Sequence changes in a minibinder against an isochorismatase-like protein

The target was an isochorismatase-like domain-containing protein from Streptophytina.

Target sequence: MAMASCCGSYKEYDIRKRNPNPKNSVLLVIDMQNYFSSIAKPIIPAITTTIALCRRASIPVIFTRHSHKSPADHAMLGEWWGGDLILDGTTEAELMSEIGRMPTDKVVEKTTYSAFRGTRLEEYLAERGVEEVIVSGVMTNLCCETTAREAFVRGFRVFFSTDATATATAEMHEATLMNMAYGFAYLVDCDRLDTGLFGN

Starting binder sequence: MIEKMEAIAKRVEKLYGGLVKIMVVKDPLEPEPKEVEIYIFVTYNGKRRAFALNIARSDLDGGMSDEQLVKKVSDESDKAVAAYAAMQ

Modelled complex:
């Protein structure tokens, strides 16, 4: 459901080729939380592979966790989703146990779509000389897309995963990939990362 | 402990003729972890995917024999091979 479903229109725009530079890139694993389990489960093999490839290349892995503590931090999300929000302290808010997270991996706590908005992510990346961001996780067209667009306008080189991102419909997934490839990011997948990082 | 896990991983890899490669995760900030995470890379039709497995430190520090550890990791590798083949 969540993978790019056919030889598709986004591939028409996937003409810019580049490999991440391990010396100054990070992998963002966005919001792989129990709340999203039905959407996220199908991409667990791809996201596990992406994490493993990045760790093998010494690319740091950063997780994000989206949750809310009170109405004061809802902004427009409360109105837009009718109060259906991820509440801090619940099982739904926990990162899925299926993903390979080390205790020392950075976890960015966020309350909106962008991993940059209201967080210290940019400062954290700057302190470590990071120039490139690889985006993975859920949902393709919401938190992933918003984060990727913001990373781009902040001056980061962006890589966007086609197979380690997922959302509610193939159509929305496809639309994001088209827009990412057209104006914001180099598209990657497990095979392209493997080849680009290790020559396989 | 990490060296033992690497030795077990190499033994398991030999059982699969190149179809399975195992990466043992090392965290330089946690040299004595309570669990060792490994990634089982499975190749199918020239493409590969990784599957995660955690091995308890207690199992590596004498809780399981080398043969038991090889069986545990190879059983999980069999499952990973079957799971990846089914996705294709």
């Amino acid at each position: 459901m969540a993978m790019a479903s056919c030889c598709g229109s986004y591939k028409e725009y996937d003409i810019r080729k580049r490999n991440p530079n391990p010396k100054n890139s990070v992998l963002l694993v966005i919001d792989m939380q129990n709340y999203f389990s039905s959407i996220a489960k199908p991409i667990i093999p791809a996201i596990t592979t992406t994490i493993a490839l990045c760790r093998r290349a010494s690319i740091p892995v950063i997780f994000t966790r989206h949750s809310h503590k009170s109405p004061a931090d809802h902004a427009m999300l409360g109105e837009w989703w009718g109060g259906d929000l991820i509440l801090d302290g619940t099982t739904e808010a926990e990162l899925m146990s299926e993903i390979g997270r080390m205790p020392t991996d950075k976890v960015v706590e966020k309350t909106t779509y962008s991993a940059f908005r209201g967080t210290r992510l940019e400062e954290y990346l700057a302190e470590r000389g990071v120039e490139e961001v690889i985006v993975s996780g859920v949902m393709t067209n919401l938190c992933c897309e918003t984060t990727a667009r913001e990373a781009f306008v902040r001056g980061f080189r962006v890589f966007f995963s086609t197979d380690a991102t997922a959302t509610a419909t193939a159509e929305m997934h496809e639309a994001t990939l088209m827009n990412m490839a057209y104006g914001f990011a180099y598209l990657v997948d497990c095979d392209r990362l493997d080849t680009g990082l290790f020559g396989n | 402990m990490i060296e033992k896990m690497e030795a077990i991983a190499k033994r398991v890899e030999k059982l699969y003729g190149g179809l399975v490669k195992i990466m043992v995760v090392k965290d330089p900030l946690e040299p004595e972890p309570k669990e060792v995470e490994i990634y089982i890379f499975v190749t199918y039709n020239g493409k590969r995917r990784a599957f995660a497995l955690n091995i308890a430190r207690s199992d590596l520090d004498g809780g399981m024999s080398d043969e038991q550890l090889v069986k545990k990791v190879s059983d999980e590798s069999d499952k990973a091979v079957a799971a990846y083949a089914a996705m294709q």

All structures and binding outcomes described here were computed predictions, not measurements.

The first variant carried Lys47Arg/Arg49Thr and was predicted to bind more loosely than the parent sequence, meaning the best design so far. In the parent, both residues on the binder's third strand formed salt bridges with target Asp191, and Arg49 also lay against target Thr49 and Cys190. The variant could not be placed reliably on the target, and neither change could be blamed alone.

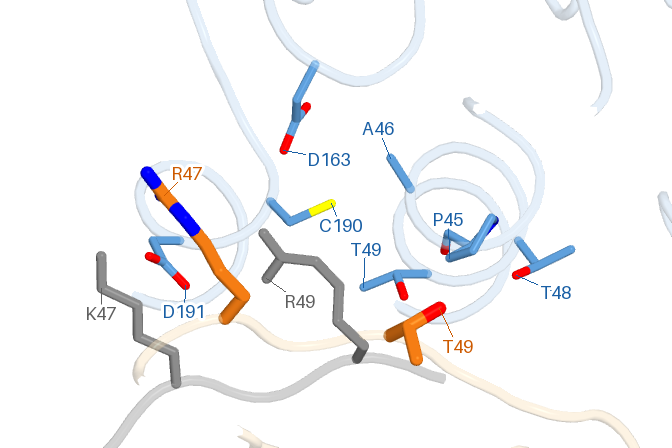
Lys47Arg/Arg49Thr near target Thr49, Cys190 and Asp191, with old side chains in gray, new ones in orange and target residues in blue. Here and below, any dashes link polar atoms that lie close in one sampled model; the text follows the consensus of the predictions, so the two can differ.

After Asp27Glu/Ala50Met, the binder showed a loss in predicted affinity. Its loop residue Asp27 had touched target Met102 and hydrogen-bonded to Thr104, while Ala50, on the third strand, had rested against target Thr48 and Thr49, with a backbone hydrogen bond to the latter. No dependable complex emerged. Both replacements were longer, so either may have disturbed a close fit.

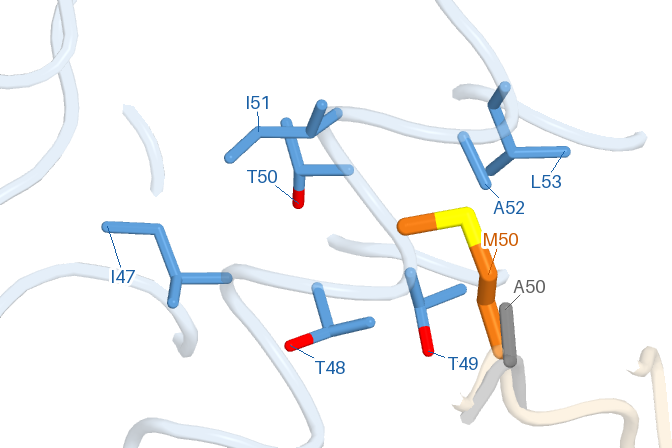
Ala50Met, overlaid on the parent's pose, near target Thr48 and Thr49.

For Tyr39His, the prediction was weaker binding. From the binder's second strand, Tyr39 had spanned target Thr48, Ala52 and Arg55 and hydrogen-bonded to that arginine. The variant's position on the target was uncertain, but the smaller histidine ring probably could not cover the same helical surface and still reach a polar partner.

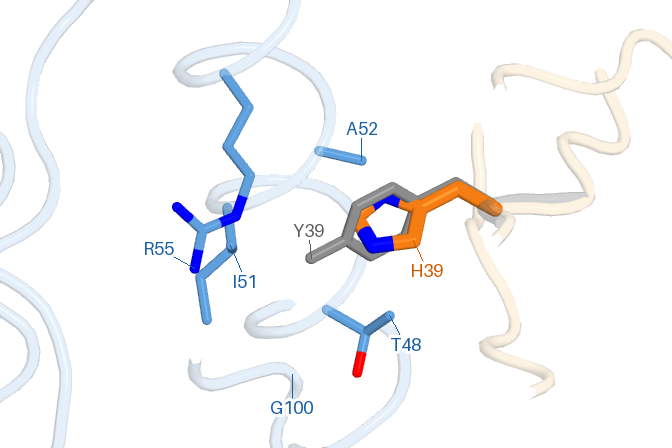
Tyr39His, overlaid on the parent's pose, near target Thr48, Ala52 and Arg55.

The computed effect of Lys21Glu on affinity was strongly beneficial. Lys21, on the binder's first strand, had made no consistent target contact, whereas glutamate formed a salt bridge with target Arg56. Reversing the charge apparently gave that arginine a complementary partner. This variant became the parent sequence.

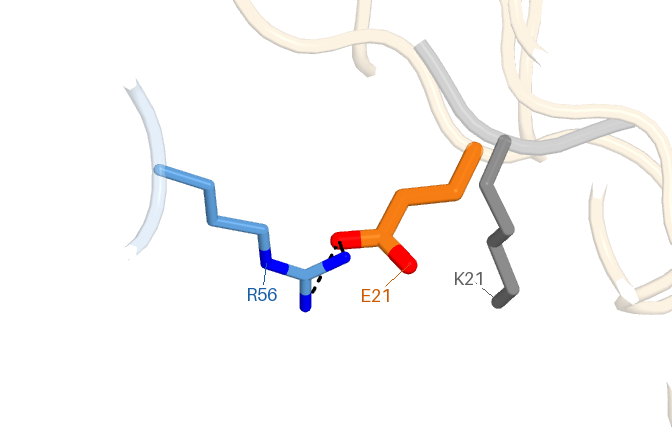
Lys21Glu beside target Arg56.

Swapped into the new parent sequence, Val25Lys impaired modelled binding. The valine, in a binder loop, had nestled against target Arg55 and Met102. Lysine kept both contacts and hydrogen-bonded to the backbone of target Gly100, but brought a positive charge close to Arg55. Binder Glu37 and Tyr39 lost their own contacts with Gly100, although binder Arg48 gained packing against target Asp194. Repulsion and displaced neighbours likely outweighed the gains.

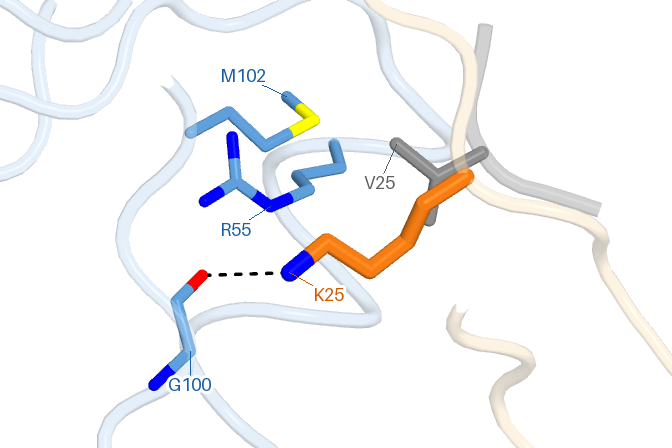
Val25Lys with target Arg55, Gly100 and Met102.

The Leu29Thr variant was predicted to bind about as tightly as the parent sequence, which was retained. Leucine in this binder loop had leaned on target Thr104, and the shorter threonine only grazed it, suggesting that this contact contributed little.

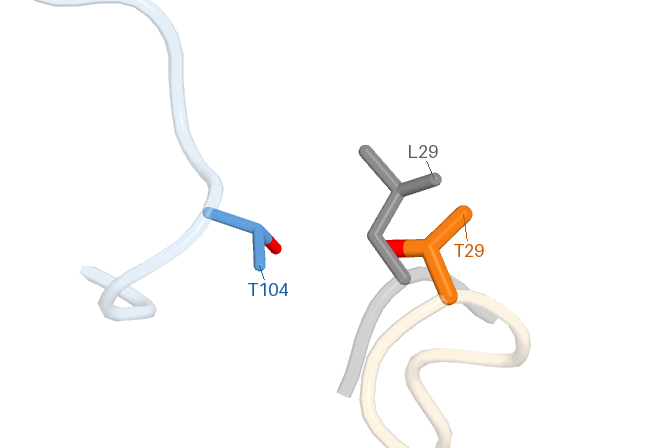
Leu29Thr beside target Thr104.

After Arg48Glu/Arg49Met, computed affinity fell. On the binder's third strand, Arg48 had formed a salt bridge with target Asp194 while lying near the positive target Arg56. Glutamate inverted the arrangement, pairing with Arg56 but sitting near the negative Asp194. Binder position 49 shifted its contact from target Thr49 to Pro45, and binder Tyr39 lost its hydrogen bond to the backbone of target Gly100. The charge reversal seemed to trade one repulsion for another, though its share of the loss was not isolated.

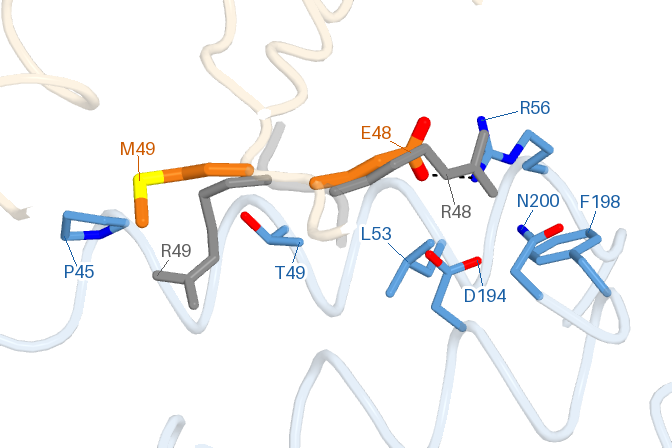
Arg48Glu/Arg49Met with target Pro45, Thr49, Arg56 and Asp194.

For Val25Leu/Tyr39Gln, the call was much weaker predicted binding. Binder Val25 had contacted target Arg55 and Met102, and binder Tyr39 had covered target Thr48, Ala52 and Arg55 while bonding to the Gly100 backbone. The variant had no trustworthy placement. Losing the aromatic ring was a plausible cause, given Tyr39His, but leucine may also have contributed.

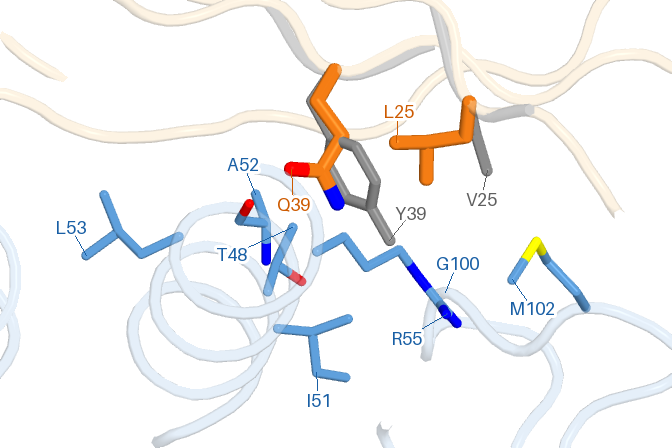
Val25Leu/Tyr39Gln, overlaid on the parent's pose, near target Thr48, Ala52, Arg55 and Met102.

The expected effect of Glu30Arg on affinity was strongly detrimental. Glutamate in this binder loop had only brushed target Thr104, whereas arginine settled against it. Elsewhere, binder Arg49 gained a salt bridge with target Asp163, and binder Val25 lost contact with target Arg55. These shifts did not readily explain so large a loss.

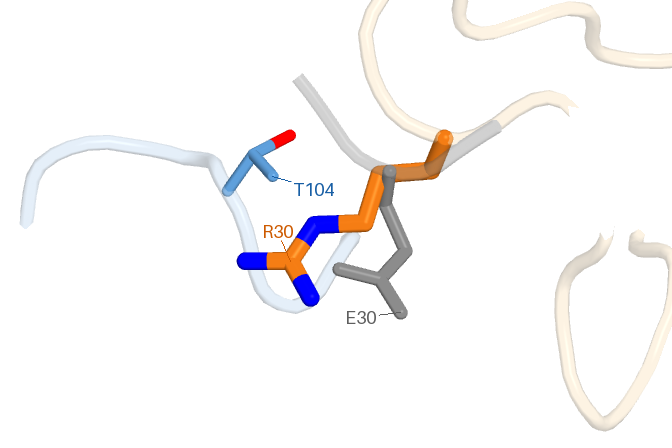
Glu30Arg beside target Thr104.

Introduced into the parent sequence, Glu37Leu greatly boosted predicted binding. Both side chains, on the binder's second strand, lay against target Gly100, and the only added contact was binder Arg48 packing against target Asp194. Glycine leaves the main chain exposed, and leucine may have covered it without the cost of stripping water from a charged group, although the contacts alone did not establish this. The change was carried forward alongside Lys21Glu.

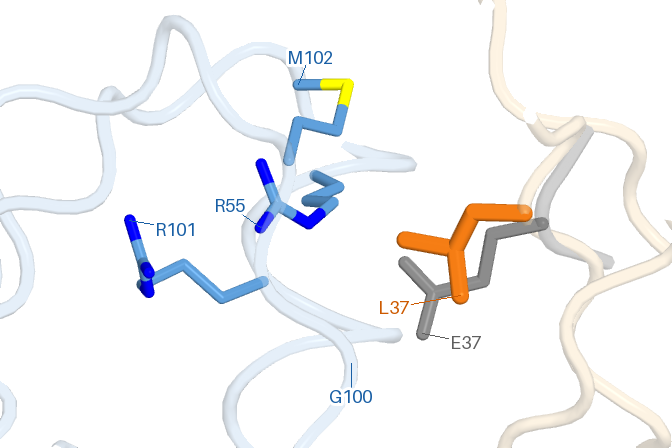
Glu37Leu with target Arg55, Gly100, Arg101 and Met102.

The variant carrying Tyr44Ile/Ala52Leu was modelled as a tighter binder than the parent sequence. Binder position 44, on the second strand, had no persistent target contact with either side chain. On the third strand, binder Ala52 had lightly touched target Thr48, Glu98 and Gly100, and leucine extended that light contact to Ile99. Binder Tyr39 lost its hydrogen bond to the Gly100 backbone. Extra nonpolar coverage may have helped, but neither change was tested alone. Both entered the parent sequence.

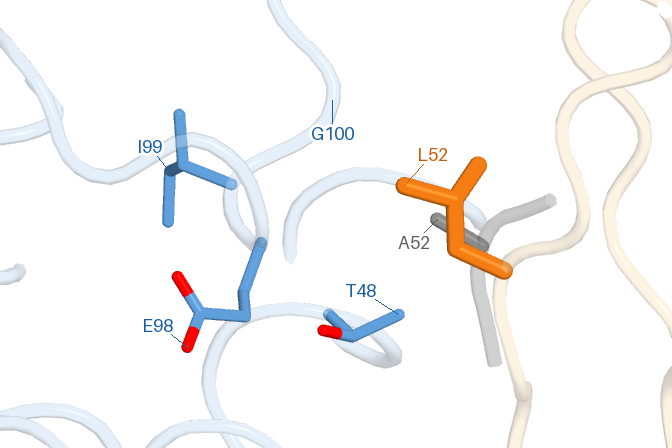
Binder Ala52Leu with target Thr48, Glu98, Ile99 and Gly100.

After Leu29Asn, predicted affinity stayed roughly level, and the change was not kept. Like threonine before it, asparagine made only glancing contact with target Thr104, again suggesting that the leucine's packing in this binder loop was dispensable.

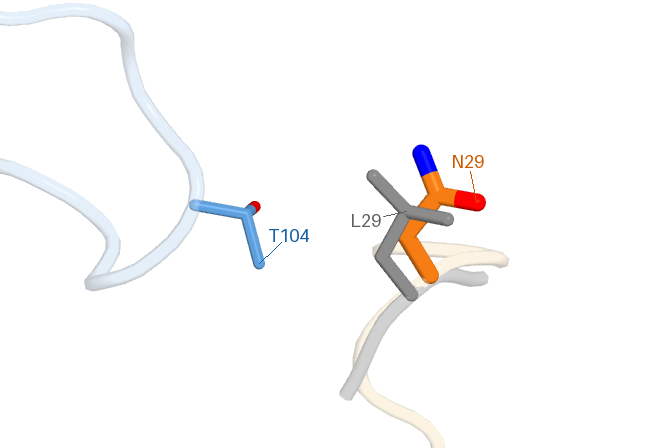
Leu29Asn beside target Thr104.

For Val25Ile, the prediction was no appreciable difference in binding. Isoleucine preserved the binder loop's contacts with target Arg55 and Met102. Being branched and nonpolar like valine, it presumably filled the same role without the charge that lysine had introduced. The parent sequence kept valine.

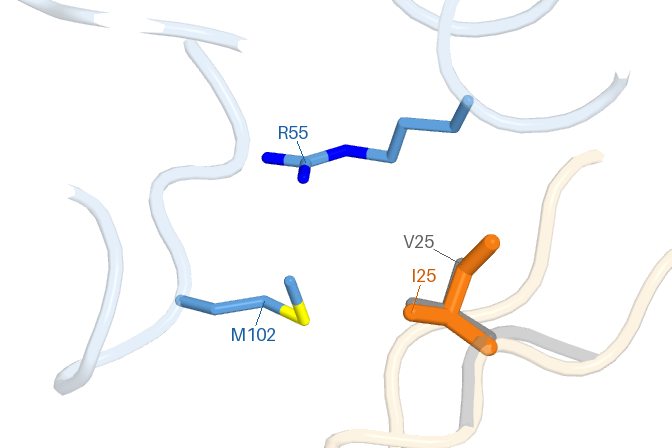
Val25Ile with target Arg55 and Met102.

The modelled effect of Arg48Gly/Arg49Pro on affinity was detrimental. In this parent, the two binder arginines formed salt bridges with target Asp194 and Asp191, respectively, whereas their replacements merely skimmed target Thr49. Binder Lys47 gained contact with target Asp194 and hydrogen bonds to Thr195 and the Asn200 backbone, but binder Met87 came away from target Pro45. Besides removing charge pairs, flexible glycine and backbone-constraining proline may have unsettled the third strand.

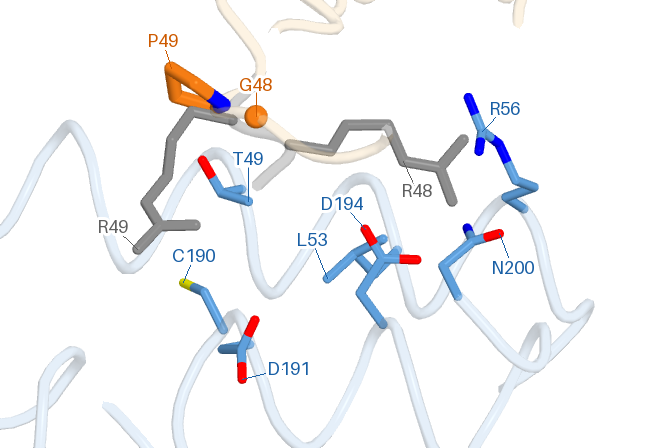
Arg48Gly/Arg49Pro with target Thr49, Arg56, Asp191 and Asp194.

Placed in the parent sequence, Tyr39Lys severely impaired predicted binding. The binder's tyrosine had lain across target Thr48, Ala52 and Arg55, hydrogen-bonding to the last, and the variant yielded no reliable arrangement. Lysine lacked the broad ring and would have put a positive charge near Arg55. As with histidine and glutamine, the result suggested that this site favored tyrosine's shape and hydroxyl group.

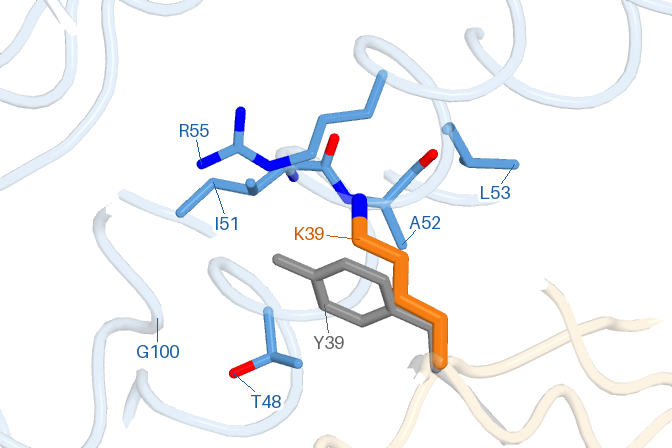
Tyr39Lys, overlaid on the parent's pose, near target Thr48, Ala52 and Arg55.

The Ala50Glu variant was predicted to bind far more loosely than the parent sequence. Binder Ala50 had sat against target Thr49, close enough for a backbone hydrogen bond. The variant's binding geometry remained unresolved, but a longer, charged side chain probably fitted poorly at such close range. Crowding would also be consistent with the earlier variant containing Ala50Met.

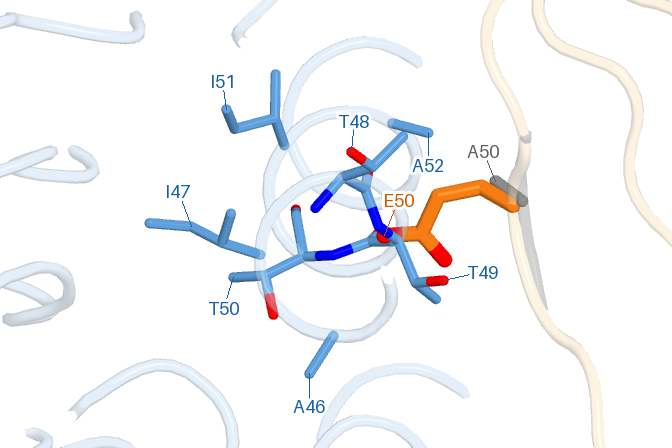
Ala50Glu, overlaid on the parent's pose, near target Thr48 and Thr49.

After Arg49Leu, computed affinity was about the same, and the parent sequence was retained. Binder Arg49 had contacted target Thr49 and formed a salt bridge with Asp191, whereas leucine only brushed target Pro45 and Thr49. That bridge therefore seemed expendable, and the earlier losses involving this position may have come from the accompanying changes or the particular replacements.

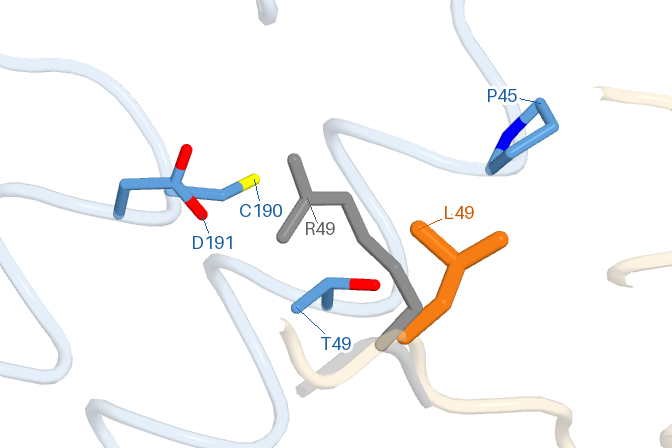
Arg49Leu with target Pro45, Thr49, Cys190 and Asp191.

The best design overall carried Lys21Glu/Glu37Leu/Tyr44Ile/Ala52Leu. Its interface was modelled with confidence, and its predicted binding was far better than that of the starting design.

Final binder sequence: MIEKMEAIAKRVEKLYGGLVEIMVVKDPLEPEPKEVLIYIFVTINGKRRAFLLNIARSDLDGGMSDEQLVKKVSDESDKAVAAYAAMQ

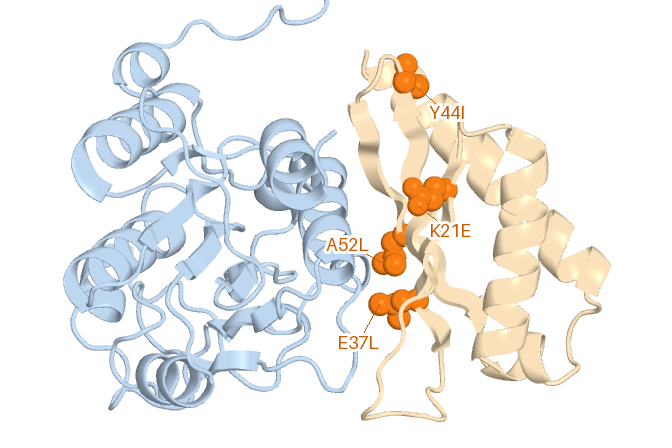
The whole final complex, with the target in pale blue, the binder in pale orange and the side chains of Lys21Glu/Glu37Leu/Tyr44Ile/Ala52Leu as orange spheres.

Taken together, the predictions favored a binder whose strands fitted closely against the target's helical surface from Pro45 to Arg56. They favored tyrosine at binder position 39, across target Thr48, Ala52 and Arg55, and a small alanine at position 50, against target Thr49. The largest gains came from an acidic residue at position 21, paired with target Arg56, and a nonpolar leucine at position 37, over target Gly100. Binder Ile44 and Leu52 were supported only as a pair.

Around this centre, the models favored valine or isoleucine at binder position 25, beside target Arg55 and Met102. Binder Lys47 and Arg48 paired with target Asp191 and Asp194, and binder Asp27 bonded to target Thr104. All three appeared worth keeping, though none was changed alone. Binder Met23, Phe41 and Met87 supplied nonpolar contacts that went untested, while positions 29 and 49 tolerated the single changes tried. The predictions argued against positive charge at binder positions 25, 30 and 39, a long or charged side chain at 50, and the glycine and proline pair in the third strand.